# Designing a minibinder against a HicA family toxin

The target is a type II toxin-antitoxin system HicA family toxin from Gelria sp. Kuro-4: MPPRFRDLKRYLETHGWVLVRNTDHFYYQKVLADGTVLRTRVSHALHKEIPPGQWQAILKYQLKVTEAEFWHGPAVD

The starting design is a 75-residue minibinder: SGEGSLSEDELLDFVEADFQEIARIAKREMEAKKRASAKFLRKLAKLEKKVRKAKKNKDVKALDKTLDELMELVA

Predicted starting complex, target first:
């Protein structure tokens, strides 16, 4: 069952992502140690569930973590 | 705080870069699996054209929409 956008926002803020713009979406960026830049967007509709297809794409292409790491990974830089 | 550290032009670059990274990975995976369909590649090419147009027009909303469409395509 996919999370709500609020859950994604909380994850980003506890895992080293930085809010870089807040307009039509919350736009987050994470700069990895090797200089790689990861990017994702969070809808302002924080109460809504993330559509399942969108959620799988966020995990795979943007966060680059497994669902287990999303829910149970330790908070890091 | 509401706008954050990115200007409007930098935001266009942000969303474009987000799109290009997803597209790059998805295209590489389809080619590596020898399962690239002509339909997928045509849809991706149309989205890439929309990205170029939205970027030229400095239209963040259109660029965000196109990224949404890509994320649906690769879902």
């Amino acid at each position: 069952m996919p999370p709500r956008f609020r859950d994604l926002k909380r994850y980003l803020e506890t895992h080293g992502w930085v809010l870089v713009r807040n307009t039509d979406h919350f736009y987050y960026q994470k700069v990895l140690a090797d200089g790689t830049v990861l990017r994702t967007r969070v809808s302002h509709a924080l109460h809504k569930e993330i559509p399942p297809g969108q959620w799988q794409a966020i995990l795979k292409y943007q966060l680059k973590v497994t669902e287990a790491e999303f829910w149970h990974g330790p908070a890091v830089d | 705080s509401g706008e954050g550290s990115l200007s409007e032009d930098e935001l266009l670059d942000f969303v474009e870069a987000d799109f290009q990274e997803i597209a790059r990975i998805a295209k590489r995976e389809m080619e590596a699996k020898k399962r690239a369909s002509a339909k997928f590649l045509r849809k991706l090419a149309k989205l890439e054209k929309k990205v170029r147009k939205a970027k030229k027009n400095k239209d963040v909303k259109a660029l965000d929409k196109t990224l949404d469409e890509l994320m649906e395509l690769v879902a």

The site spans target strands bearing Val20, Arg21, Tyr27, Arg39 and Arg41, a loop with Asp24 and His25, and a helical stretch including Ala57, Ile58, Tyr61 and Gln62, with Lys64 just beyond. The binder's N-terminal loop pairs with the backbone at target Val20 and Asn22, while its first and third helices cover the rest.

All structures and binding effects here are model predictions, not experimental measurements. Mutations always refer to the binder, and each step modifies the running best and is compared with it.

## Step 1: E3N, D18N, K61F

This trio is predicted to bind more weakly, so the starting design stays. Asn3 lies against target Arg21 instead of pairing with the Asn22 backbone. Asn18 still touches target Arg39 but loses the hydrogen bond to Gln62, and Phe61 gives up the salt bridge to target Asp24. The lost polar bonds may matter, but no single mutation can be blamed.

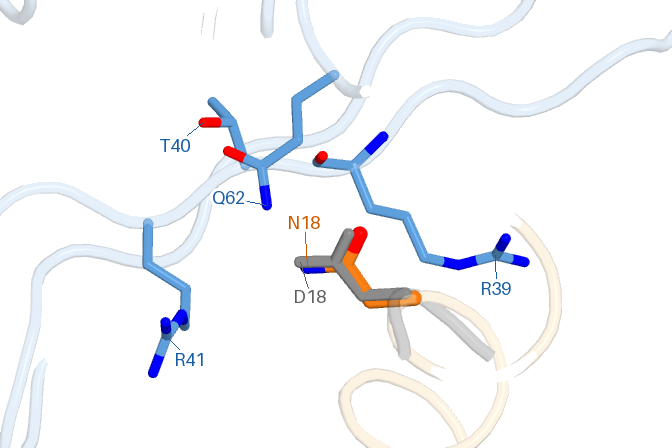
D18N near target Arg39, Thr40, Arg41 and Gln62, with the old side chain gray, the new one orange and target residues blue. Throughout, dashed lines are the polar contacts of just the one model drawn; the discussion ignores those that don't recur across predictions.

## Step 2: S5I, I25E, K33A

The variant comes out ahead in the prediction and becomes the running best. In helix 1, Glu25 keeps isoleucine's contact with target Tyr61 and adds a salt bridge to Lys64. Binder Glu21 switches from that lysine to target Arg39, and binder Glu29 gains a hydrogen bond to Tyr61. Ile5 only grazes target Val20, losing a backbone bond, and position 33 has no steady contact either way. Better charge pairing is a plausible cause, though the mutations are not separated here.

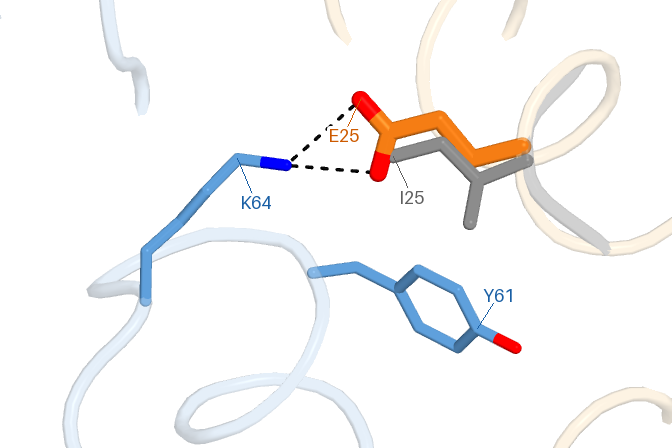
I25E beside target Tyr61 and Lys64.

## Step 3: D18Q, E29V

Together these are predicted to destabilize the complex severely, and are dropped. The model cannot place the variant reliably. Previously, Asp18 bonded to target Gln62, and Glu29 to target Lys60 and Tyr61. Valine cannot make those polar bonds and glutamine changes both reach and charge, so either could contribute.

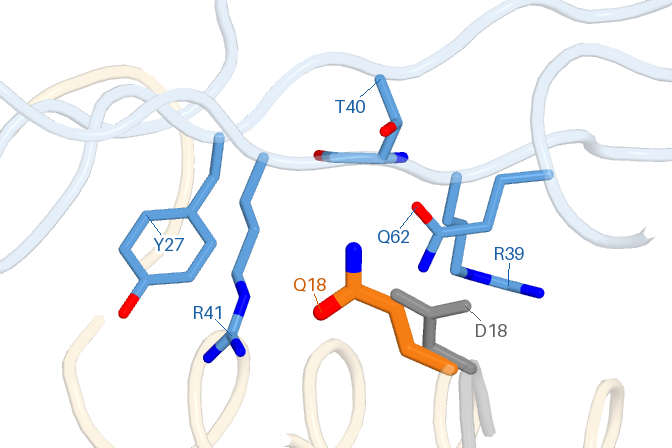
D18Q with target Tyr27, Arg39, Thr40, Arg41 and Gln62.

## Step 4: I5E

I5E is expected to reduce affinity and is not kept. Where isoleucine brushed target Val20, glutamate forms a salt bridge with Arg21 and a hydrogen bond to the Asn22 backbone. Binder Glu8 also pairs with Arg21. These gains do not explain the outcome, although exposed salt bridges often barely repay the cost of shedding water.

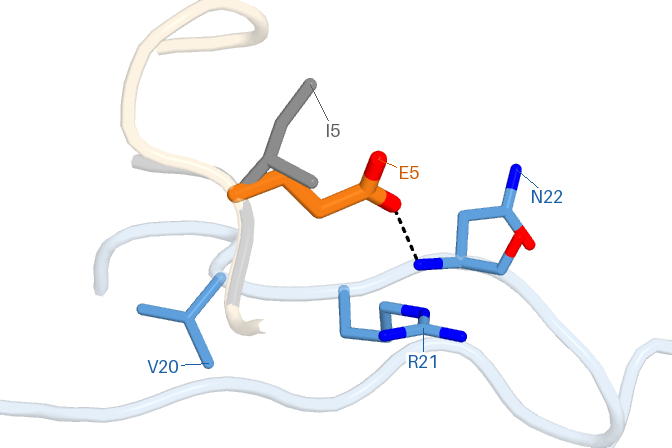
I5E near target Val20, Arg21 and Asn22.

## Step 5: E8D

This small change comes out far behind in the prediction and is discarded. Glu8, early in helix 1, only skims target Arg21, yet the aspartate variant has no dependable bound structure. Aspartate is shorter and less favorable within helices, but the contacts do not account for so large an effect.

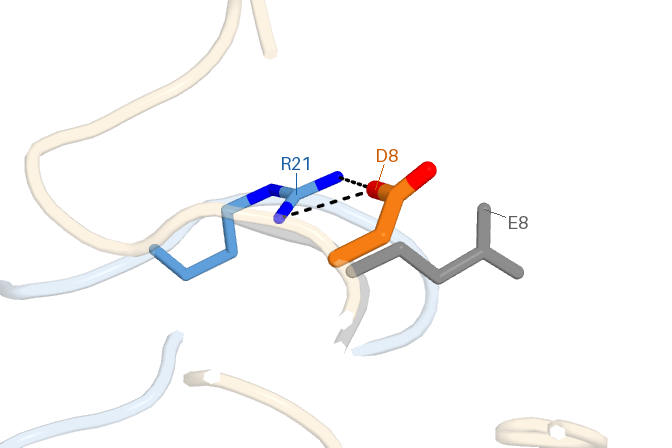
E8D next to target Arg21.

## Step 6: D64F

With D64F the binder is predicted to bind more weakly, so Asp64 stays. From helix 3, the aspartate hydrogen-bonds to target His25 and Tyr27 and forms a salt bridge with Arg41. Phenylalanine rests against Tyr27 and Arg41 without those bonds, and binder Lys61 loses its bridge to target Asp24. The polar network seems worth keeping, even though it puts Asp64 near the like-charged Asp24.

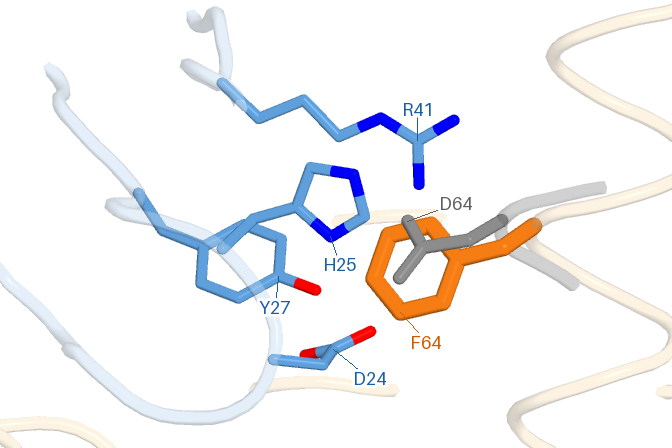
D64F among target Asp24, His25, Tyr27 and Arg41.

## Step 7: I5V, L11I, K61R

These conservative swaps are predicted to be deleterious and are left behind. Val5 still grazes target Val20, Ile11 still meets Arg21 and Tyr27, and Arg61 still pairs with Asp24. With the partners unchanged, the cause is unclear, though beta-branched isoleucine may fit helix 1 less well at position 11.

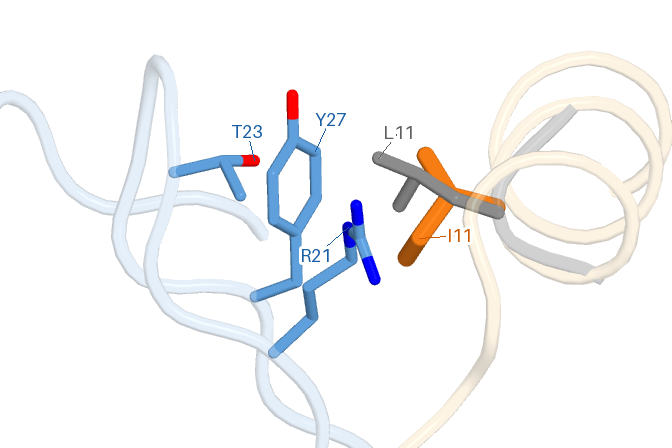
L11I with target Arg21, Thr23 and Tyr27.

## Step 8: V60Y, L67E

The pair is expected to reduce affinity sharply and is set aside. No convincing complex emerges. In helix 3, Val60 lightly touched target Tyr27 and Leu67 lay along Arg41. Tyrosine may crowd the interface, or glutamate may be costly in a sheltered spot despite the nearby positive charge.

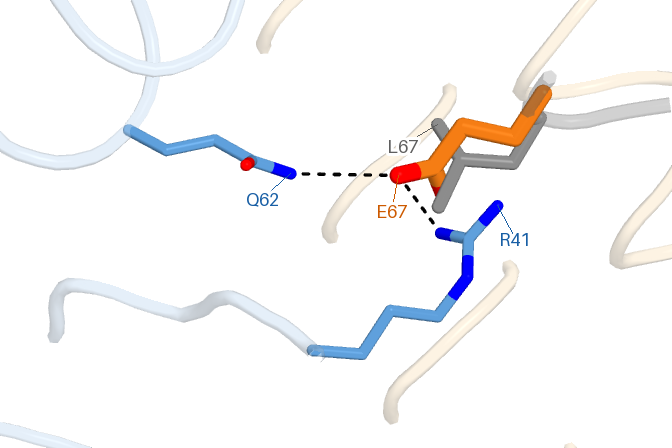
L67E near target Arg41 and Gln62.

## Step 9: L11V, E21W, M71D

This combination is predicted to bind far more weakly and is not adopted. Its placement is uncertain, so only the old contacts offer clues: Leu11 met target Arg21 and Tyr27, Glu21 paired with Arg39, and Met71 covered Gln54, Ala57 and Ile58. Putting a charge against that largely nonpolar patch is one suspect among the three.

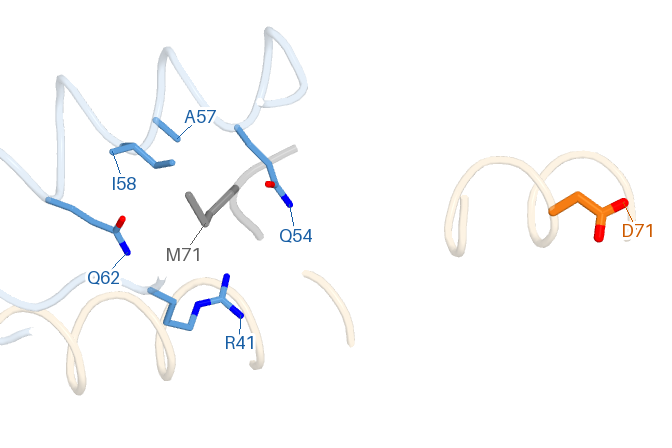
M71D, laid onto the earlier design's pose, with target Arg41, Gln54, Ala57, Ile58 and Gln62.

## Step 10: G4V

G4V is predicted to be strongly deleterious, so glycine remains. Gly4, in the N-terminal loop, made only glancing contact with target Val20 and Arg21, and the variant cannot be positioned with confidence. Valine's branching might disturb the neighboring backbone pairing, but the contacts do not establish this.

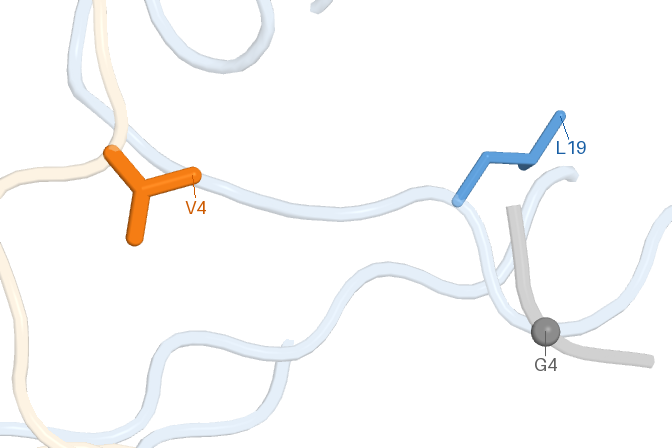
G4V, laid onto the earlier design's pose, near target Leu19.

## Step 11: K49R

The prediction puts K49R ahead, and it joins the running best. Neither lysine nor arginine at this helix 2 position makes steady contact with the target. The interface offers no explanation, so any benefit is presumably indirect.

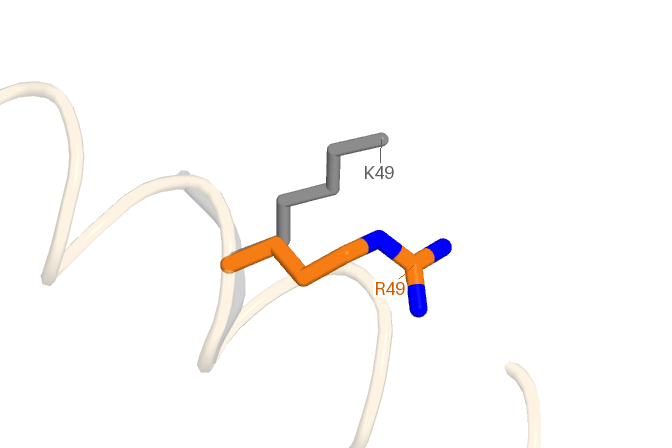
K49R, with no target residue close enough to be drawn.

## Step 12: E25S

Serine here is predicted to destabilize the complex greatly, and Glu25 is retained. Ser25 still touches target Tyr61 but makes no salt bridge to Lys64, and binder Glu21 loses its bridge to target Arg39. This echoes step 2, suggesting that a long acidic side chain at position 25 supports both pairings.

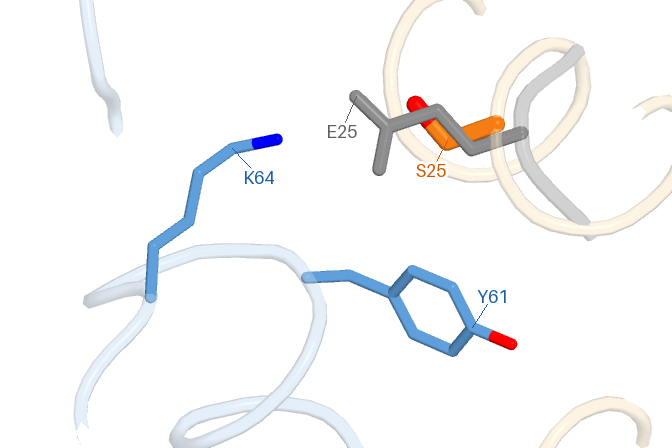
E25S beside target Tyr61 and Lys64.

## Step 13: V15I, M30R

These two are expected to enhance affinity, and both are carried forward. Ile15 meets target Tyr27 as valine did, and its extra carbon may fit the ring more snugly. Position 30, also in helix 1, has no steady target contact before or after. Either mutation could be responsible.

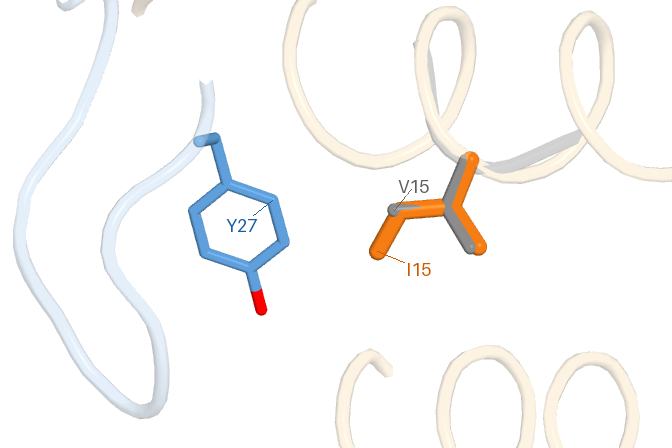
V15I against target Tyr27.

## Step 14: D18S, K27L, E31I

The set is predicted to be neutral, leaving the running best unchanged. Ser18 loses the hydrogen bond to target Gln62 and only brushes Arg39, while binder Asp68 and Met71 gain contact with target Gln54. Positions 27 and 31 stay off the interface. Asp18's bond therefore looks dispensable, at least in this combination.

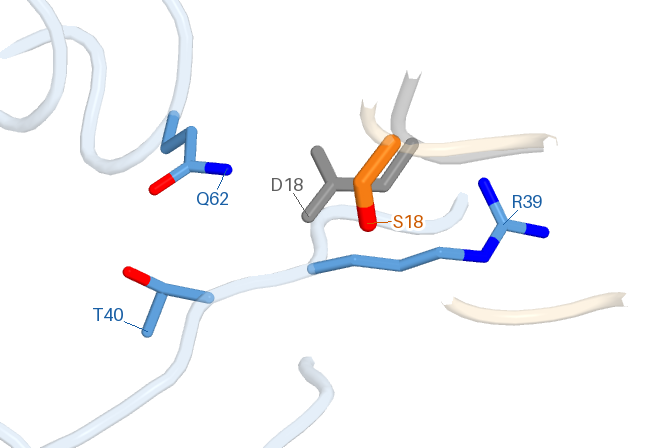
D18S near target Arg39, Thr40 and Gln62.

## Step 15: E3Q, G4W, L6I

Predicted binding is about the same, and none of these is kept. Gln3 loses its contacts with target Asn22 and Thr23, and Trp4 only skims Leu19, Val20 and Arg21. Ile6 preserves leucine's backbone bonds to Val20 and Arg21. Since tryptophan is accommodated here, bulk alone is unlikely to explain G4V.

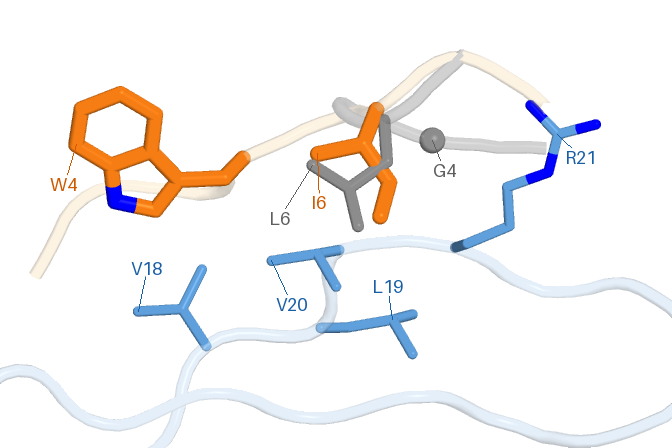
L6I and G4W along target Val18, Leu19, Val20 and Arg21.

## Step 16: E3S, I5S, R52K

No appreciable change in affinity is expected, so the running best stands. Ser3 touches target Leu19 instead of Asn22 and Thr23. In the running best, Ile5 now both contacts target Val20 and pairs with its backbone, and serine keeps the backbone bond. Position 52 has no steady target contact. The loop seems to rely more on its main chain than on these side chains.

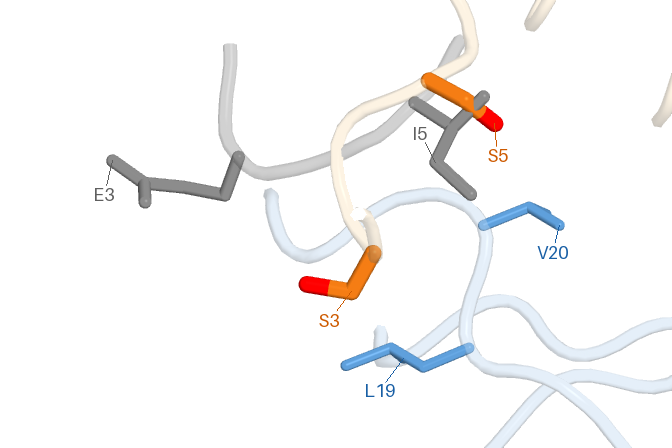
E3S and I5S near target Leu19 and Val20, with the old binder laid onto the new pose.

## Step 17: L11Y

L11Y comes out behind in the prediction, and leucine stays. Tyrosine keeps the contacts with target Arg21 and Tyr27 and adds a hydrogen bond to Thr23. The extra bond does not explain the setback. Leucine's shape may simply suit this spot, which would also fit steps 7 and 9.

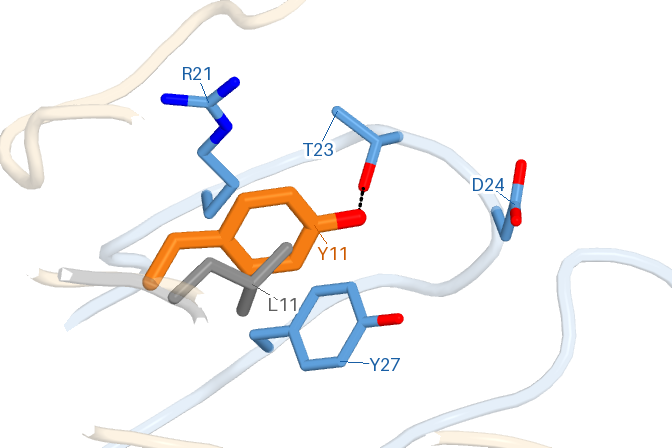
L11Y with target Arg21, Thr23, Asp24 and Tyr27.

## Step 18: F14Q

This mutation is predicted to bind more weakly and is not retained. Phe14, in helix 1, nestles among target Val20, Tyr27, Tyr28 and Arg39. Glutamine keeps only Arg39 and adds a hydrogen bond to Gln29. Binder Asp18 gains a salt bridge to Arg39, but it and Ile22 lose their links to target Gln62. The new polar bonds apparently cannot replace the ring's broad nonpolar contact.

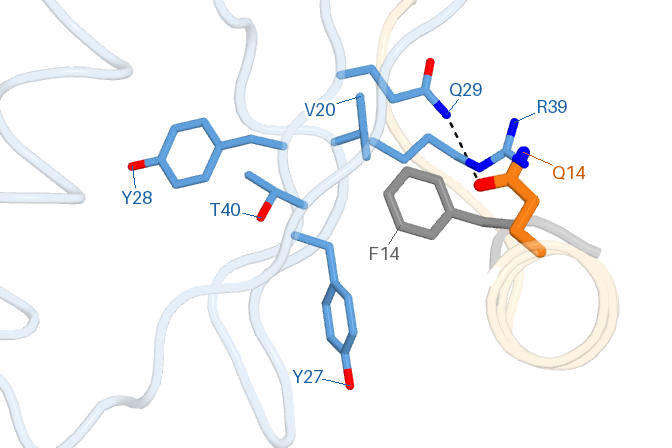
F14Q among target Val20, Tyr27, Tyr28, Gln29, Arg39 and Thr40.

## Step 19: K61E

The charge reversal is predicted to be neutral, and lysine is kept. Glu61 loses the salt bridge to target Asp24, while binder Gly2 gains a backbone bond to target Asn22 and Glu3 touches Arg21. Either the bridge contributes little or the loop contacts compensate.

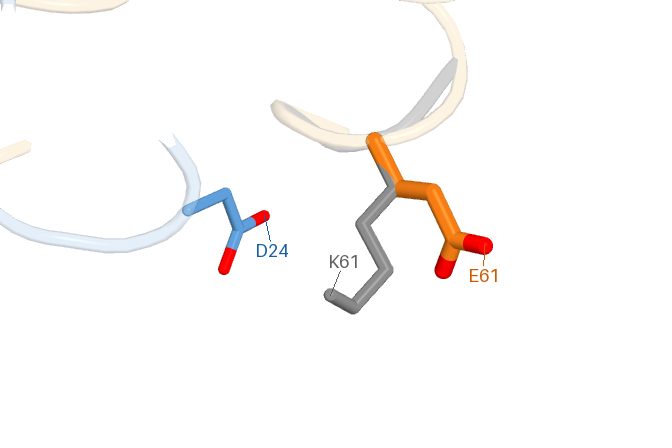
K61E near target Asp24.

## The final design

The overall best is the design from step 13: SGEGILSEDELLDFIEADFQEIAREAKREREAAKRASAKFLRKLAKLERKVRKAKKNKDVKALDKTLDELMELVA

It carries S5I, V15I, I25E, M30R, K33A and K49R. It is predicted to bind far more tightly than the start, with a confidently modelled interface.

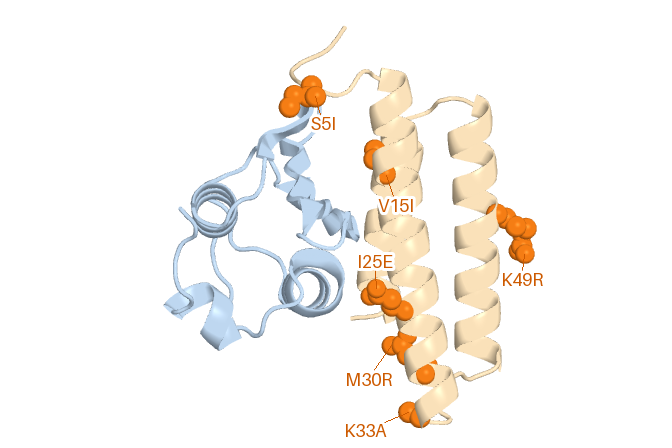
The final complex, with the target pale blue, the binder pale orange and side chains that differ from the start as orange spheres.

## What this target wants

The predictions favor nonpolar side chains over the target's strands: an aromatic Phe14 against Val20 and Tyr27, and aliphatic Leu11 and Ile15 beside Tyr27. Binder Ile22, Leu67, Met71 and Val74 extend this contact across target Arg41, Ala57, Ile58 and Tyr61, though none is tested alone.

They also favor well-placed acids facing the target's positive charges. The clearest cases are binder Glu25 with target Lys64, and binder Asp64 with target His25, Tyr27 and Arg41. Binder Glu21, Glu29 and Asp68 pair with target Arg39, Lys60 and Arg41, respectively. The N-terminal loop supplies backbone pairing, while binder positions 3, 18 and 61 tolerate some substitutions.

The predictions argue against shortening Glu8 or Glu25, putting valine at position 4, making Phe14 polar, or replacing Asp64 with a nonpolar ring. Extra polar contacts are no guarantee either: I5E and L11Y both add them and are still predicted to bind more weakly.